# Tuning a Minibinder's Interface with a PaaI Family Thioesterase

The target was a bacterial PaaI family thioesterase: MDIQWIQEMLKDNFIEELGIEFLEKNDSGVILKLNASKKLMAPNGYIHGGAITSLADTACGIGTFLTLEKDQNFTTIELKTNFISAAKDGEDILCESKIIHKGRTTQVWDATVFNPDNKKKIALTRCTQFIFNK

The starting design was a helical minibinder of 90 residues: GYEELKELIKTGDKSELKEIYVAFYTYLYYLGKNGDEEELEQIREIRRKLNPVSWSKDEEEMKEILIEALEELEEFLEELEEEEEEEEEQ

The two are predicted to dock like this:
């Protein structure tokens, strides 16, 4: 499965609407970038926590998808985000996901949302996926 | 080389230019992790200049941004090479 196919999967949906881009896959997960528009700001002027959580959820989901066989699918059964720092409009925002546990019917993923310029951690997410046959 | 990449940028459509942007941004991200703090900040500045390609709807604007960033990277790397040569000769 190549990078171009991943990029096509991310078009014409909620992920593209939020400005989430795929940068790279590696041995343990993926790296995504959030290109937040002003529409993603919370009333307090920082990037909305829901947008941050959606970025992390997507990073875990793409990671899971890349581990599946053709006859498998998955669904998220737990998603929890701890917000560490606020993110301002105009900051570069990246998310790296890493597989923690790969079982036959469950996977556990971590995702870190961060600013690459100053290494600020914005959020930490843990995600549990249920794997099933189509 | 740089000249081959410049030609790809000059002839690219929006889809191709966004792919080049993603590759270039990712390369600069990793490059910006592995130098001294002055080098890192210069690389980060070049990387951030790429951001408007993500939302631009104008192919010529996208090309201009990519070419300018690539030339800045080339110039930065040449300056580093010259400094290393001068130190070795002294």
């Amino acid at each position: 499965m190549d990078i171009q196919w991943i990029q096509e999967m991310l078009k014409d949906n909620f992920i593209e609407e939020l400005g989430i881009e795929f940068l790279e896959k590696n041995d343990s997960g993926v790296i995504l970038k959030l290109n937040a528009s002003k529409k993603l700001m919370a009333p307090n002027g920082y990037i909305h926590g829901g947008a941050i959580t959606s970025l992390a959820d997507t990073a875990c989901g793409i990671g899971t998808f890349l581990t599946l066989e053709k006859d498998q699918n998955f669904t998220t059964i737990e998603l929890k985000t701890n917000f560490i720092s606020a993110a301002k409009d105009g900051e570069d925002i990246l998310c790296e996901s890493k597989i923690i546990h790969k079982g036959r019917t469950t996977q556990v993923w971590d995702a870190t949302v961060f600013n690459p310029d100053n290494k600020k951690k914005i959020a930490l997410t843990r995600c549990t996926q249920f794997i099933f046959n189509k | 080389g740089y000249e081959e990449l410049k030609e790809l940028i000059k002839t690219g459509d929006k889809s191709e230019l966004k792919e080049i942007y993603v590759a270039f941004y990712t390369y600069l991200y990793y490059l910006g992790k592995n130098g001294d703090e002055e080098e890192l900040e210069q690389i980060r500045e070049i990387r951030r200049k790429l951001n408007p390609v993500s939302w631009s709807k104008d192919e010529e604007e996208m090309k201009e941004i990519l070419i300018e960033a690539l030339e800045e990277l080339e110039e930065f790397l040449e300056e580093l090479e010259e400094e290393e040569e001068e130190e070795e000769e002294q």

The site covered several target strands and their neighboring loops. Binder helix 2 lay across the strands, meeting hydrophobic L23, L94 and F114 and charged E21, E24 and K33. Helix 3 faced the target loops carrying N35 and the acidic pair D92 and D117.

All structures and binding effects here were predicted by a model, and none was measured in an experiment. Each variant was built on the best design so far, called the current lead, and compared with it.

## Helix 2 and the edges of the site

E19Q+K33N+L80V was expected to help, and it became the current lead. On helix 2, E19 had grazed target Q7, and Q19 brushed Q4 as well. Binder K33 had made no lasting contact, whereas N33 just reached target K119, so removing a positive charge near that lysine may have eased repulsion. Position 80, on helix 4, stayed out of the interface. These faint contacts could not show which swap mattered.

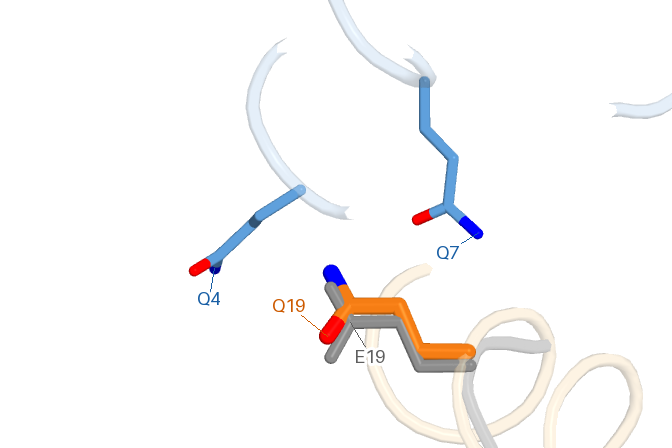
Binder swap E19Q is shown near target Q4 and Q7, with the old side chain gray, the new one orange and target residues blue. Dashes in these pictures mark polar contacts in a single prediction; only those that persist from model to model count as bonds in the text.

Y30R+S54A was predicted to make little difference and was not kept. On helix 2, Y30 had rested against target E24 and hydrogen-bonded to it, and arginine formed a salt bridge instead. On helix 3, alanine lost the hydrogen bonds from S54 to target E21 and N35 but still touched N35, as binder W55 now did too. Gains and losses may have balanced.

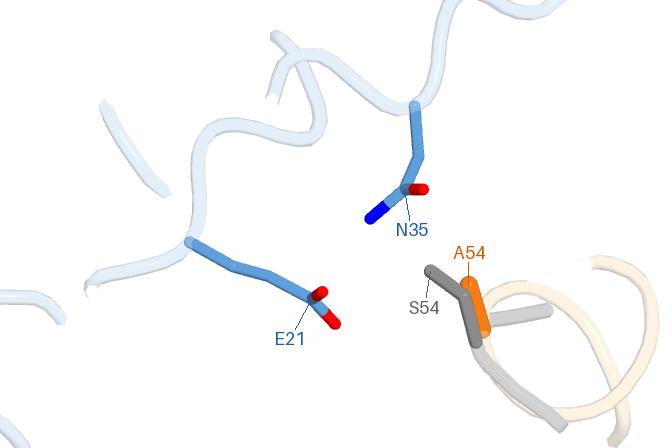
Binder swap S54A is shown with target E21 and N35.

Y29H+Y30R+E82K was expected to hurt, so the lead stood. Y29, on helix 2, had covered target L94, F114 and P116, and the smaller, more polar histidine no longer reached P116. R30 again paired with target E24, while position 82 on helix 4 made no steady contact. Since Y30R had appeared in a neutral variant, poorer coverage of the hydrophobic patch seemed the likeliest cause.

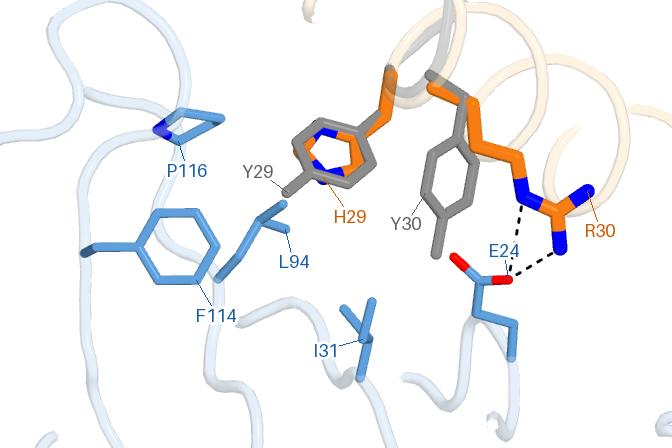
Binder swaps Y29H+Y30R are shown with target E24, I31, L94, F114 and P116.

## The acidic loops and the hydrophobic patch

Y30F+R48E+N51D was expected to hurt badly, and it was discarded. In the lead, helix 3 offered R48 for a salt bridge with target D117 and N51 for hydrogen bonds with target K33 and D92. The variant could not be placed reliably on the target, so its contacts were unknown. Carboxylates at these positions would plausibly repel the acidic loops, and phenylalanine lacked the hydroxyl for bonding to target E24.

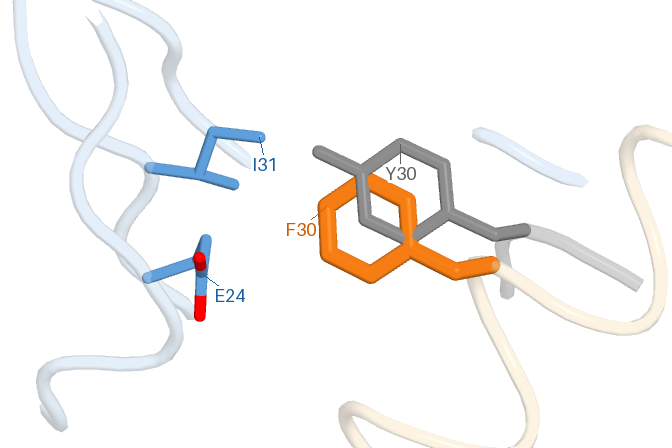
Binder swap Y30F is shown with target E24 and I31.

The prediction for Y29F+R47F+S54Y was that it would hurt greatly, and no dependable binding arrangement emerged. Phenylalanine could not replace the salt bridges from R47, on helix 3, to target D92 and D117. A bulky tyrosine might also have crowded the spot where S54 met target E21 and N35. Y29F preserved an aromatic ring, but its own effect could not be separated from the others.

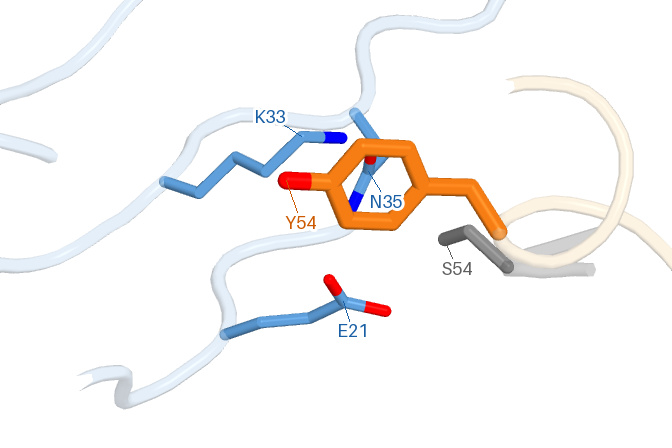
Binder swap S54Y is shown near target E21, K33 and N35, with the variant laid onto the current lead's pose.

Y25E+Y30L+R48K was also expected to hurt severely, leaving the binder's position uncertain. On helix 2, Y25 had lain against target L23 and K33 while hydrogen-bonding to D92. Glutamate removed that ring and would have brought negative charge toward the aspartate, a plausible double penalty. Leucine could not reproduce the hydrogen bond from Y30 to target E24, whereas R48K conserved the charge.

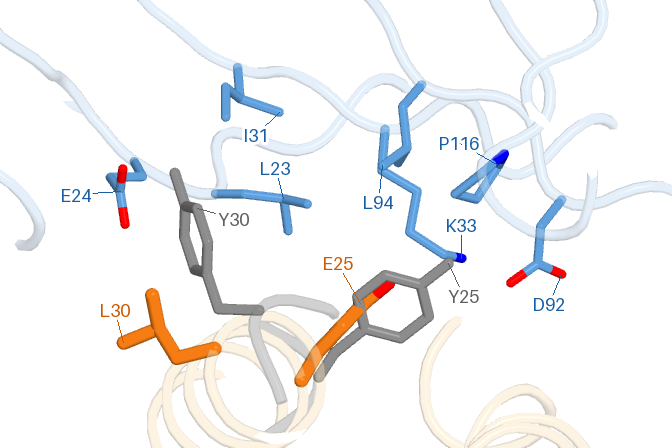
Binder swaps Y25E+Y30L are overlaid on the current lead's pose, near target L23, E24, K33 and D92.

Together, the swaps in Y29K+R47K+R48K were expected to hurt a great deal. The model found no convincing complex, even though the positions facing target D92 and D117 stayed positive. Lysine was probably a poor substitute for the Y29 ring on the hydrophobic patch, and it may also have failed to match the reach and hydrogen-bonding geometry of R47.

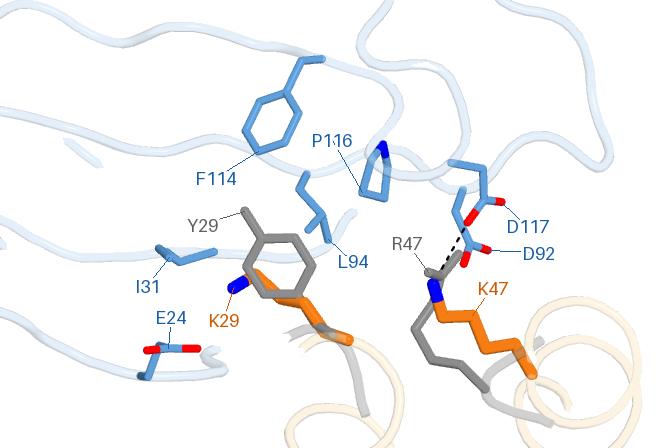
Binder swaps Y29K+R47K are shown with target residues including D92, L94, F114, P116 and D117.

Y29G+N33E was rejected too, as it was expected to hurt heavily. With no trustworthy placement, only the old contacts offered clues. Glycine left no side chain to cover target L94, F114 and P116, and it tends to destabilize helices. Glutamate at binder position 33 might have attracted nearby target K119, but any such benefit did not rescue the pair.

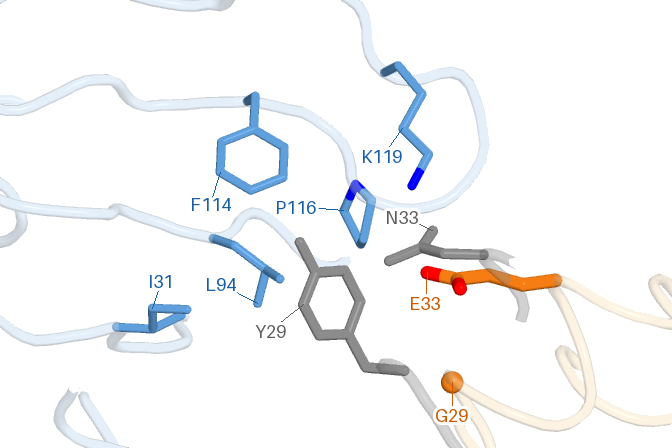
Binder swaps Y29G+N33E are shown with target I31, L94, F114, P116 and K119.

## Along helix 3

R48M+S54I was expected to hurt substantially and was set aside. Methionine touched target D92 but gave up the salt bridge to D117. Isoleucine stayed against target N35 without serine's hydrogen bonds, and binder Y21 lost its hold on target E21. Binder N33 gained a hydrogen bond to target K119 and binder W55 met target N35, but these apparently could not offset the lost polar interactions.

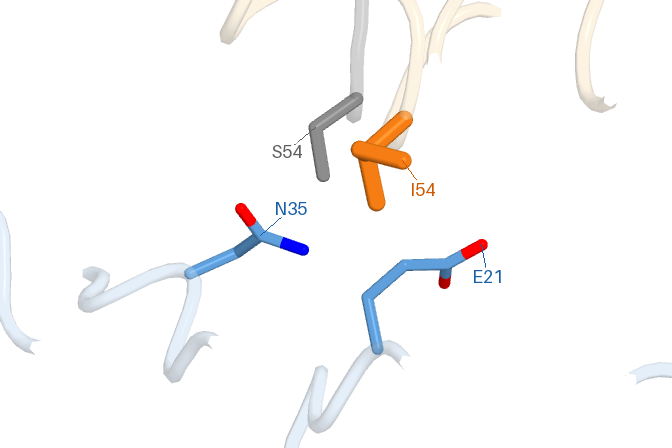
Binder swap S54I is shown with target E21 and N35.

L40F+R44K was expected to help, and both helix 3 swaps were carried into a new lead. L40 had lacked a steady contact, while the larger phenylalanine reached target D117. K44 lay against D117 as R44 had. Nearby, binder R48 added a salt bridge to target D92 and a hydrogen bond to the backbone of target G90. Added packing and a better seated R48 could explain the gain, although neither swap was tested alone.

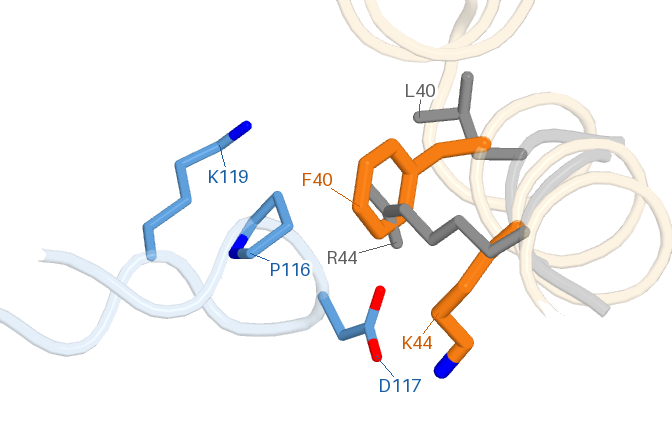
Binder swaps L40F+R44K are shown with target P116, D117 and K119.

## The central contacts and the surrounding scaffold

With V22A+R48K, predicted binding hardly moved, and the lead was retained. On helix 2, alanine still touched target L23 as valine had, and Y25 gained contact with target L94. K48 kept the salt bridges to target D92 and D117 but lost the bond to G90. This suggested that charge mattered more there than the backbone bond, and that the earlier R48K variants had suffered mainly from their other swaps.

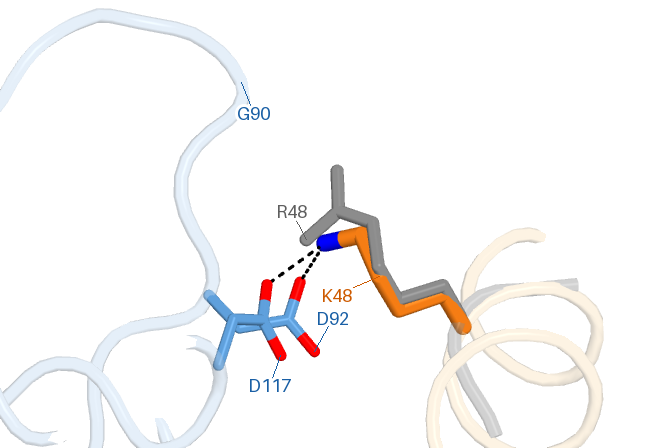
Binder swap R48K is shown with target G90, D92 and D117.

K10R+S15A was expected neither to help nor to hurt, and it was not adopted. Position 10 on helix 1 and position 15 on helix 2 had no persistent contact with the target before or after, consistent with mild changes outside the interface.

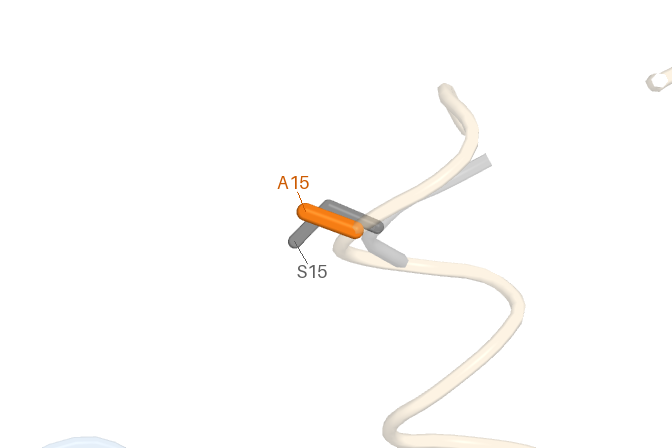
Binder swap S15A is shown with no target residue close enough to draw.

Y25E+R48E+S54P was expected to hurt sharply, and the variant had no reliable docked position. Y25 and R48 had both bonded to target D92, so the glutamates probably turned attraction into repulsion. Proline removed the hydroxyl that S54 had offered to target E21 and N35, and it may have distorted helix 3.

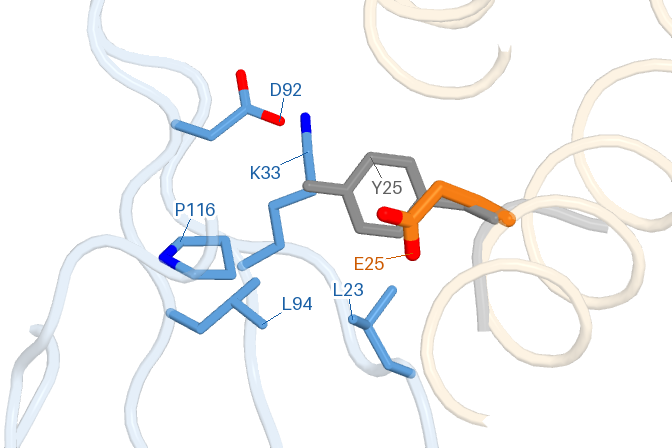
Binder swap Y25E is overlaid on the current lead's pose, near target L23, K33, D92, L94 and P116.

No appreciable change was predicted for E4A+T26V+R48K, so the lead stayed. Binder position 4, on helix 1, remained off the interface. On helix 2, T26 had touched target E24, and the similarly sized but nonpolar valine reached L23 too. K48 once more held the salt bridges to target D92 and D117 without the G90 bond, supporting the case for a positive charge.

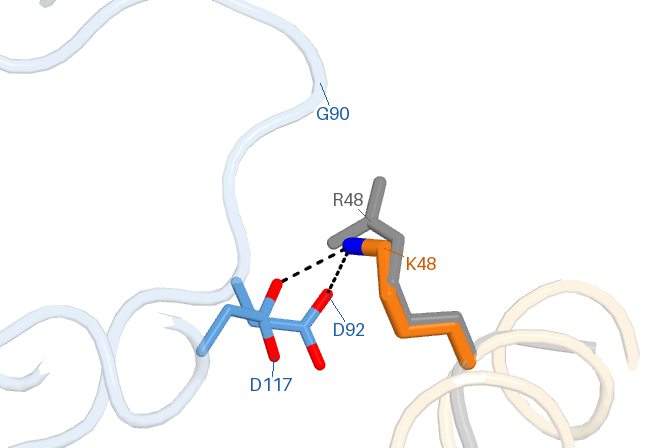
Binder swap R48K is shown beside target G90, D92 and D117.

Y21F+R48Q was expected to hurt markedly. On helix 2, Y21 had hydrogen-bonded to target E21 and K33, and without its hydroxyl the ring only skimmed them. Q48 hydrogen-bonded to target D117 but lost arginine's salt bridges and its bond to G90. Either swap, or both, could have caused the drop.

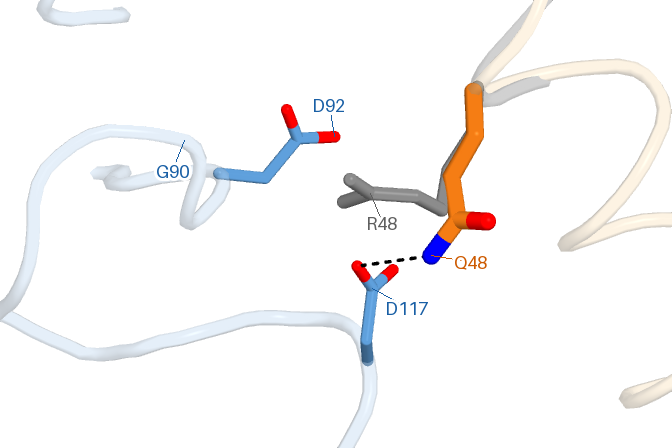
Binder swap R48Q is shown with target G90, D92 and D117.

Y25H+Y29L+R48Q was likewise expected to hurt greatly, and the model could not settle on a placement. Histidine offered less surface than Y25 for target L23 and K33, leucine replaced the broad Y29 ring on the hydrophobic patch, and glutamine removed a charge facing the acidic loops. Several parts of the interface were probably weakened at once.

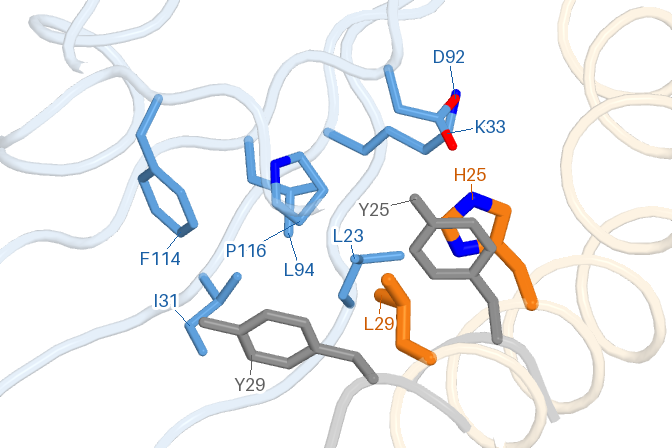
Binder swaps Y25H+Y29L are shown with target residues including L23, K33, D92, L94, F114 and P116.

## The whole interface

The best design combined E19Q+K33N+L80V with L40F+R44K, and its predicted binding was far better than that of the start.

Its sequence was: GYEELKELIKTGDKSELKQIYVAFYTYLYYLGNNGDEEEFEQIKEIRRKLNPVSWSKDEEEMKEILIEALEELEEFLEEVEEEEEEEEEQ

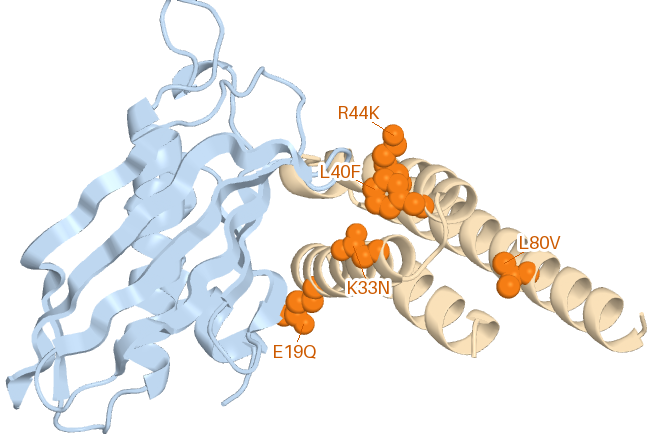
The final complex is shown with the target pale blue, the binder pale orange and side chains that differ from the start as orange spheres.

Because swaps came in groups, preferences at single positions remained inferences. On binder helix 2, the predictions favored tyrosines: Y21 bonding to target E21 and K33, Y25 spanning target L23, K33 and D92, and Y29 covering target L94, F114 and P116. Binder positions 22 and 26 tolerated small nonpolar side chains, and position 30 accepted tyrosine or arginine opposite target E24.

On helix 3, they favored positive charges and hydrogen-bond donors facing target D92 and D117: arginine at 47, arginine or lysine at 48, and asparagine at 51. F40 with K44 was preferred beside D117, as was a small residue at 54 beside target N35. The predictions argued against variants that put acids opposite the acidic loops, neutralized 47 or 48, removed the Y21 hydroxyl, shrank or charged Y25 or Y29, or placed a bulky residue or proline at 54.